Fitting a nanobody to a DGC domain protein

A binder at this site must cover exposed hydrocarbon while accommodating the charges beside it. The target, a DGC domain protein from Methanomicrobia, presents a largely helical surface where isoleucine and phenylalanine lie among serine, threonine, lysine and aspartate. Covering nonpolar groups is generally rewarded, whereas taking water from a charged group is costly unless a partner replaces it. All structures and binding outcomes here are computed predictions, and none comes from an experiment.

The target sequence is: MVPHSGFLYVSHGKNEKRGRLKSTVLFTCSGRSNTGKLTDIAASTLSFRRPNLFRAIPAQKGAENLEDAKREGELIFIVDGCEEHCAKKKLEFAGLEADMQVVLTQIGIKKTNPSDIKSEYVEQVINVLKKTVKSLQK

The starting nanobody is: EVQLVESGGGLVQAGESLRLSCAASGSISSAPMIGWYRQPPGKQREGVAAILRYGYTLYAESVKGRFAISKANAKNTVYLQMNSLRPEDTAVYYCKVDLGRSAYWGQGTQVTVSS

The two are predicted to dock like this:
Amino acid sequence: MVPHSGFLYVSHGKNEKRGRLKSTVLFTCSGRSNTGKLTDIAASTLSFRRPNLFRAIPAQKGAENLEDAKREGELIFIVDGCEEHCAKKKLEFAGLEADMQVVLTQIGIKKTNPSDIKSEYVEQVINVLKKTVKSLQK
Amino acid sequence: EVQLVESGGGLVQAGESLRLSCAASGSISSAPMIGWYRQPPGKQREGVAAILRYGYTLYAESVKGRFAISKANAKNTVYLQMNSLRPEDTAVYYCKVDLGRSAYWGQGTQVTVSS
């Protein structure tokens, strides 16, 4: 049994001795476009549903909290709304690397009116985030 | 630092209602998430309801249609209206304010629903 440090490990069946998953920090664009808002809403929704596995940090709050997360073995997952890569740029400016990135316009969600946030898009993003983290931790 | 004080918990019979309040010592108007979590006896803390940015609200599936979250920004207070309570709603209810960089929790208020 490993101490709680905000993450779980998944055994690979070779060199892995622990069966818990790492927790994941969702570092979100949280911009004002529909896709930017969607990063914020989807990440917050996922962290609400799975508070032991996900936490969300908007990029506007800065990347300094992520230094501790990286040191403690949490995954860092960039969630950008579009190919401006706002959250990625902030992480790189802080000298940090992410474990994964999703760009919502690259998974079939178009930039449209800033008020155009549909629940099916929220669920689509959540499913991509969960699936990606699961595959990374295998 | 934000301090949170929950109130409104207690013992009620199944089918009755309670209203929880959470008073914050600072502004909650711009918080990315404000919500209620609960910890049932012997279980992990779980999300109950939340207000996100842009007017979005979340509910656990088990409480949809029975619970309603709201906030009064002028009073720095978030509320949870709990209707049609069931014994399985018995838990310590916690208020949370997530400012992104940091998150703050209240001390909890006990809700006990007898059948």

Residues are numbered sequentially along each chain, without an antibody numbering scheme. At the start, the nanobody's second binding loop, CDR2, supplies much of the interface, lying across the target helix that carries Lys37 through Phe48. CDR3 reaches target Lys61, Glu64 and Asn65, while framework residues Tyr37 and Gln44 meet target Pro51 and Asn52. Each mutant is made from, and compared with, the best design so far, called the incumbent.

The first mutant combines Tyr56Phe and Leu58Phe in CDR2, and it ranks far worse. In the incumbent, Tyr56 rests against target Ile41 and Ile117 and hydrogen bonds to the Ile117 backbone, while Leu58 covers target Thr45 and Phe48. The substitutions remove a hydroxyl at one position and add a rigid ring at the other. No reliable complex emerges, so this mutant alone cannot tell us which matters.

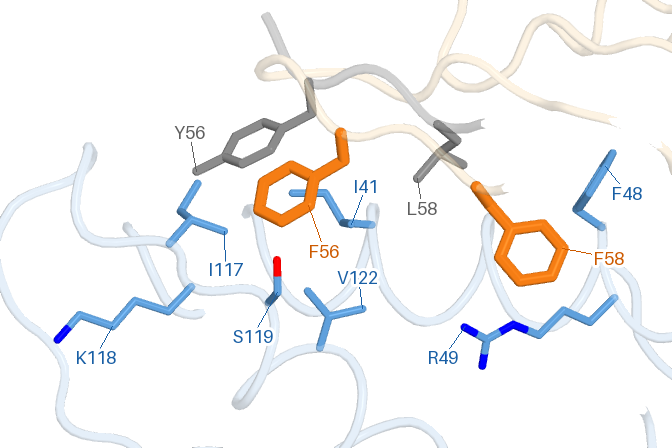
Tyr56Phe and Leu58Phe, with old side chains in gray and new ones in orange, appear near target residues in blue, including Ile41, Phe48 and Ile117. Throughout, dashed lines are the polar contacts of just the one model drawn; a bond that most other predictions lack is treated as absent in the text.

Leu52Glu with Tyr56Gly is computed to be strongly unfavorable. Leu52, also in CDR2, normally sits against target Ile41 and Ser44. Glutamate would bring a negative charge to that patch, near target Asp40, while glycine would strip away the ring covering target Ile41 and Ile117. Either could be costly, but the mutant cannot be placed with confidence.

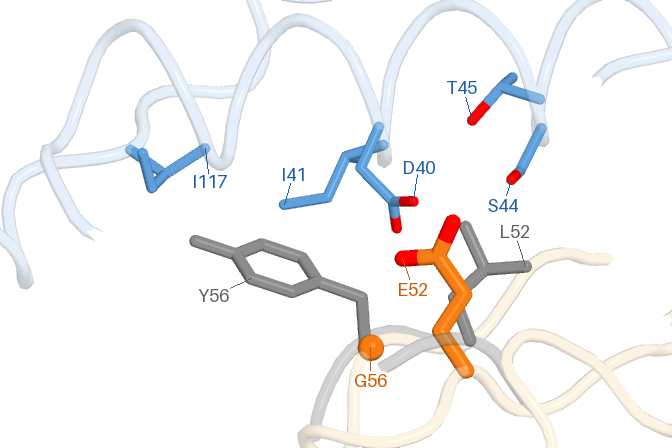
Leu52Glu and Tyr56Gly are overlaid on the incumbent's pose beside target Asp40, Ile41, Ser44 and Ile117.

Leu52Gly alone gives much lower predicted affinity. Nothing remains of the side chain that meets target Ile41 and Ser44, and the binding arrangement becomes uncertain. Since no charge is introduced, the leucine itself seems to matter, although glycine may also loosen the loop.

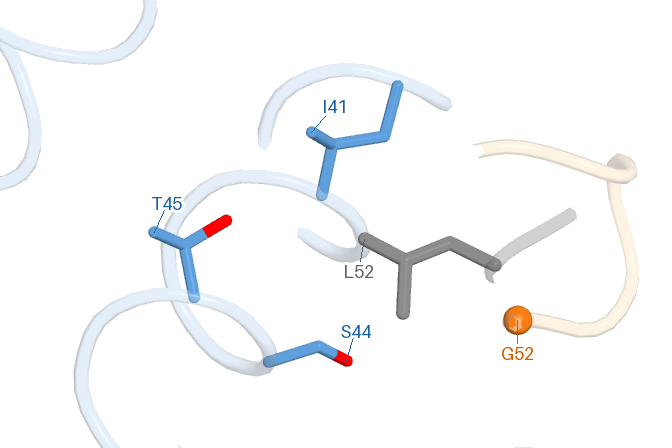
Leu52Gly is shown with target Ile41, Ser44 and Thr45.

In CDR3, Leu99Met is predicted to be harmless, ranking about level with the incumbent, which stays. Both residues hydrogen bond to target Lys61 through their backbone. A main-chain interaction can survive a change of side chain, which probably explains the indifference.

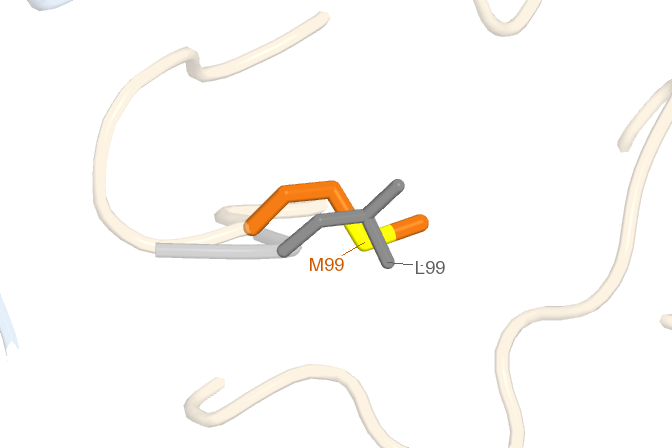
Leu99Met is shown with no target residue near enough to draw.

The substitution Leu58Ile ranks worse. Isoleucine still touches target Thr45 and Phe48, but its neighbors adjust. Binder Tyr56 loses both its packing and its hydrogen bond with target Ile117, binder Tyr37 trades target Pro51 for Phe48, and binder Tyr54 gains contact with target Asp40. Isoleucine branches closer to the backbone than leucine, so shape may matter here even when size and hydrophobicity are conserved.

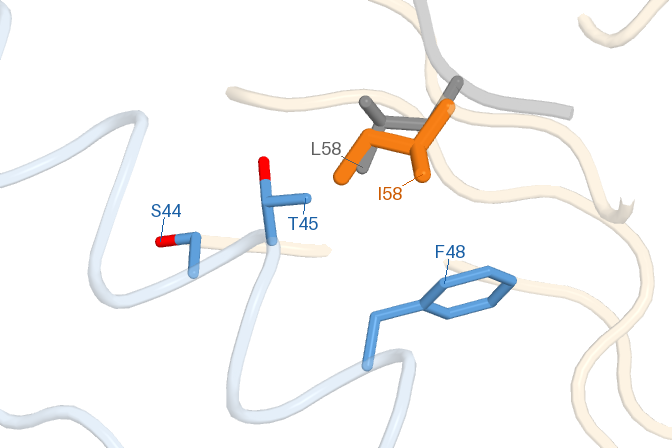
Leu58Ile appears beside target Ser44, Thr45 and Phe48.

Ser30Asp, in CDR1, is predicted to be helpful. The serine has no steady partner, whereas the aspartate forms a salt bridge with target Lys61. Binder Pro32, Tyr37 and Arg101 also gain packing against target Pro58, Phe48 and Asn65, respectively, while binder Gln44 loses its hydrogen bond to target Asn52. A likely reading is that an idle position now supplies a complementary charge and helps settle the surrounding interface. This mutant becomes the incumbent.

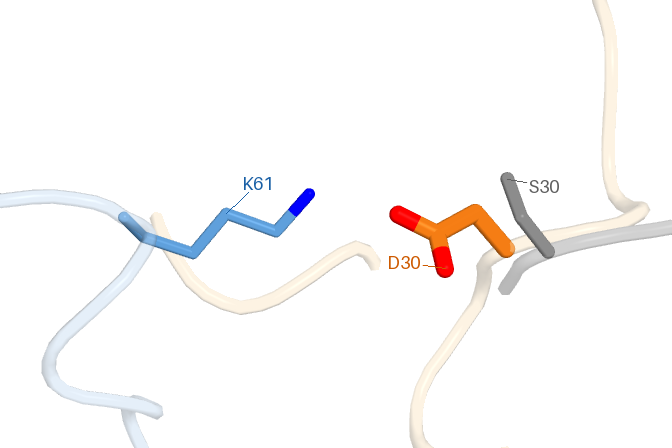
Ser30Asp is shown with target Lys61.

On that background, Leu58Phe is computed to be highly unfavorable. The leucine's contacts with target Thr45 and Phe48 give way to phenylalanine packing against target Arg49. The ring apparently cannot occupy the leucine's place and settles elsewhere. This substitution could therefore be enough to account for the first mutant's result.

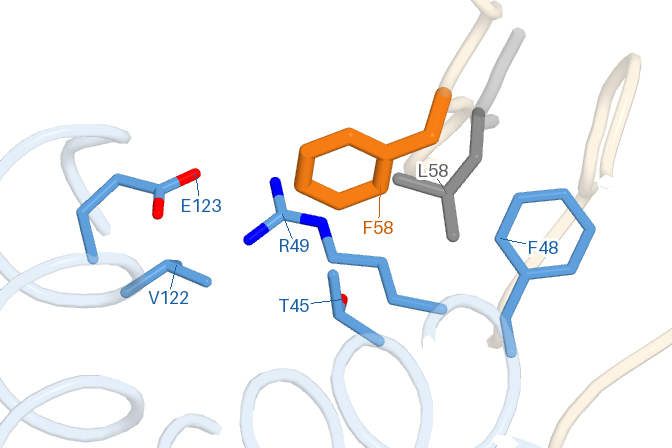
Leu58Phe appears among target Thr45, Phe48, Arg49, Val122 and Glu123.

With Tyr54Ile in CDR2, predicted affinity is much lower. The tyrosine spans target Lys37, Asp40 and Ile41, but isoleucine reaches only Ile41. The nanobody shifts, its Tyr56 lets go of target Ile117, and its Pro32 picks up target Lys61. A broad ring with a polar tip seems better suited to this partly charged surface than a short, branched hydrocarbon.

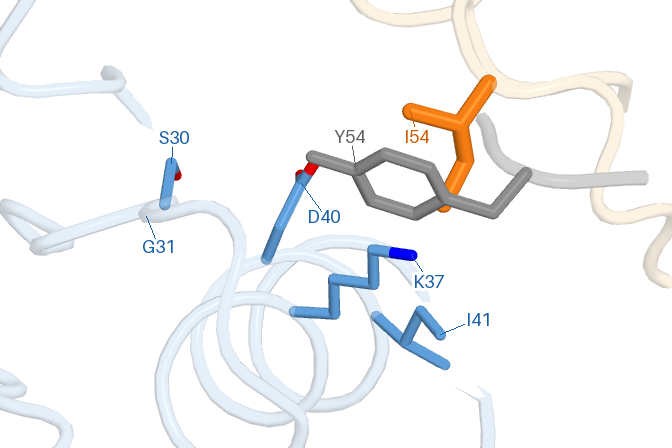
Tyr54Ile is shown near target Lys37, Asp40 and Ile41.

The pair Tyr56Arg and Leu58Met ranks far worse. Flexible chains, one of them charged, replace the ring against target Ile41 and Ile117 and the leucine against target Thr45 and Phe48. Poorer nonpolar packing is a plausible cause, but there is no dependable structure in which to check it or to separate the two effects.

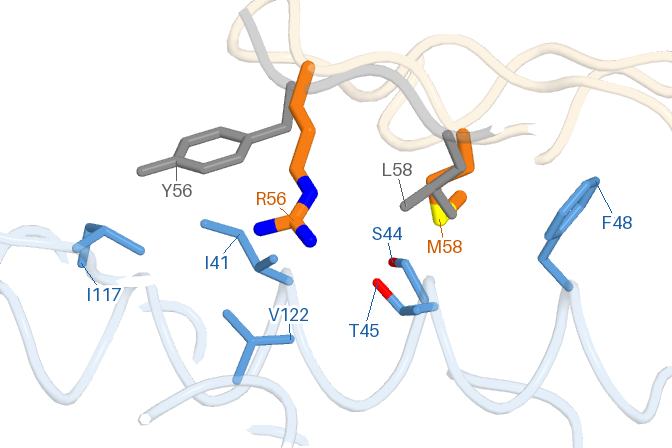
Tyr56Arg and Leu58Met appear with target Ile41, Thr45, Phe48 and Ile117.

At the same positions, Tyr56Asp with Leu58Trp is predicted to be very harmful. Aspartate would put a carboxylate beside target Ile41 and Ile117, and tryptophan would need far more room than leucine at target Thr45 and Phe48. Both explanations are inferred from the incumbent, because this mutant also lacks a convincing placement.

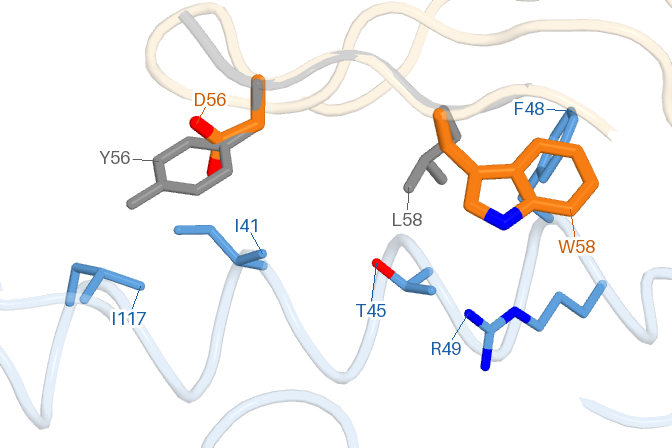
Tyr56Asp and Leu58Trp are superimposed on the incumbent's pose near target Ile41, Thr45, Phe48 and Ile117.

Ile34Ala in CDR1, together with Arg101Ala in CDR3, is computed to be favorable. Position 34 has no persistent contact with the target before or after. In the incumbent, Arg101 leans on target Asn65, whereas alanine only grazes target Lys61 and Asn65. These contacts do not explain the gain. Removing a positive charge near that lysine might help, as might a change within the nanobody at position 34, but neither is tested alone. Both substitutions join Ser30Asp in the new incumbent.

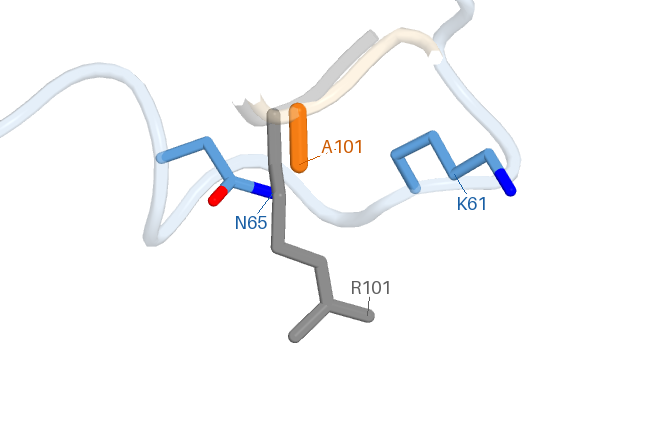
Arg101Ala is shown beside target Lys61 and Asn65.

Combining Tyr54Arg with Leu58Ala lowers predicted affinity sharply. Arg54 keeps contact with target Lys37 and forms a salt bridge with Asp40, but gives up the tyrosine's contact with Ile41. Ala58 still meets target Phe48 but no longer reaches Thr45. Elsewhere, binder Leu52 and Ala101 gain packing on target Ile41 and Asn65, respectively, and binder Tyr56 loses its hydrogen bond. The new salt bridge appears insufficient to repay the lost packing, though the cost cannot be assigned to either substitution.

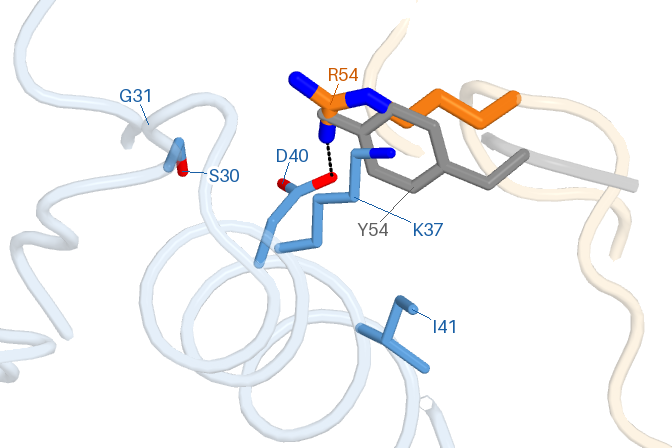
Tyr54Arg appears near target Lys37, Asp40 and Ile41.

The mutant carrying Ala50Val in CDR2 and Gly100Asp in CDR3 ranks far worse. Ala50 lies against target Phe48, and Gly100 skims target Ala56, Ile57, Pro58 and Lys61. Both small residues may permit a close approach that larger ones obstruct. With no trustworthy model of the complex, crowding remains a hypothesis at either position.

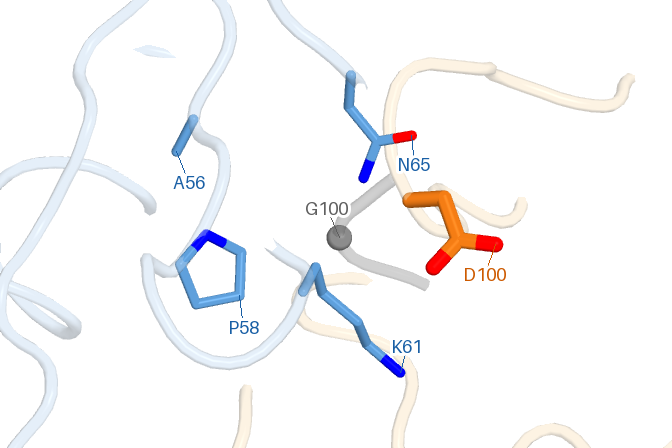
Gly100Asp is shown with target Ala56, Pro58, Lys61 and Asn65.

Arg53Asn in CDR2 plus Asp98Tyr in CDR3 is predicted to be severely harmful. Arg53 forms a salt bridge with target Asp40, which a shorter, neutral asparagine cannot reproduce. Asp98 only brushes target Ser47 and Ala56, where tyrosine would add considerable bulk. The mutant's position on the target is unresolved, and lost charge pairing, crowding or both could be responsible.

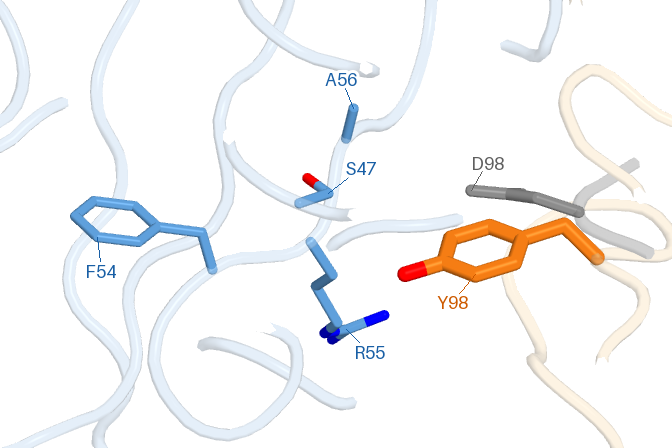
Asp98Tyr appears beside target Ser47, Phe54, Arg55 and Ala56.

Ala50Gly with Tyr56Phe is computed to be roughly neutral, and the incumbent is retained. Glycine keeps only a faint contact with target Phe48, and binder Pro32 leaves target Pro58. Phenylalanine preserves the packing against target Ile41 and Ile117 without the hydrogen bond. Unless the substitutions offset each other, the ring at position 56 matters more than its hydroxyl, which again points to Leu58Phe as the liability in the first mutant.

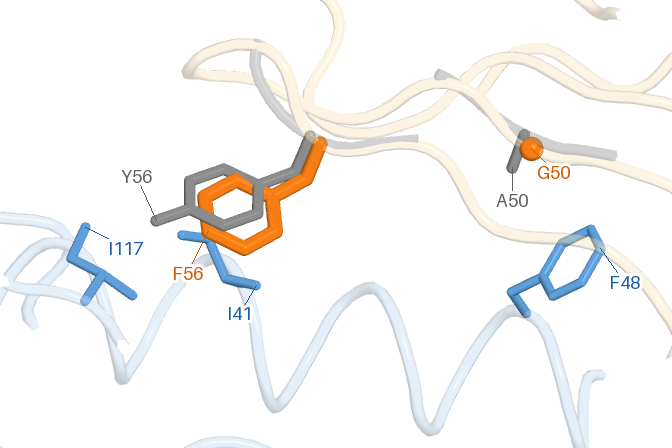
Ala50Gly and Tyr56Phe are shown with target Ile41, Phe48 and Ile117.

The best design overall carries Ser30Asp, Ile34Ala and Arg101Ala. It ranks far better than the start, and its interface is predicted with confidence.

Its sequence is: EVQLVESGGGLVQAGESLRLSCAASGSISDAPMAGWYRQPPGKQREGVAAILRYGYTLYAESVKGRFAISKANAKNTVYLQMNSLRPEDTAVYYCKVDLGASAYWGQGTQVTVSS

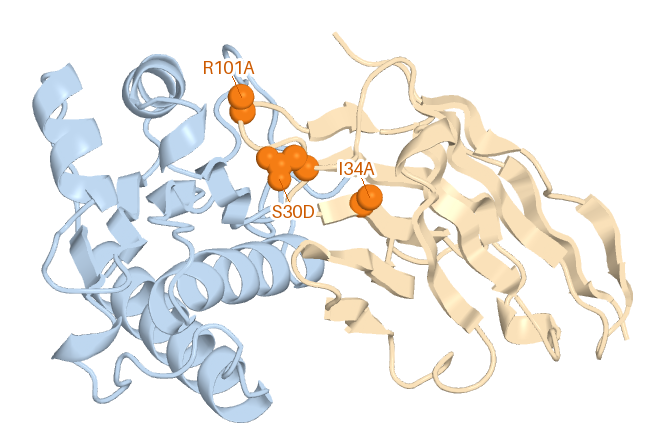
The final complex shows the target in pale blue and the binder in pale orange, with side chains that differ from the start as orange spheres.

The predictions favor a binder whose CDR2 closely fits the target helix. That means leucine at position 52 against target Ser44, arginine at 53 opposite target Asp40, tyrosine at 54 across target Lys37 and Ile41, and an aromatic ring at 56 against target Ile41 and Ile117. Position 58 prefers leucine to either isoleucine or phenylalanine for covering target Thr45 and Phe48. Binder Met33, Tyr37 and a small residue at 50 complete the surroundings of that target phenylalanine. The preferences at 50, 53 and 56 rest on paired substitutions and are less certain.

Outside CDR2, the predictions favor aspartate at binder position 30, although its salt bridge to target Lys61 is not among the final model's steady contacts. They also favor alanines at 34 and 101 taken together, and accept leucine or methionine at 99. They argue against stripping the side chain from 52, shrinking 54 or reshaping 58 and, more tentatively, against placing charge at 56 or adding bulk at 50, 98 or 100.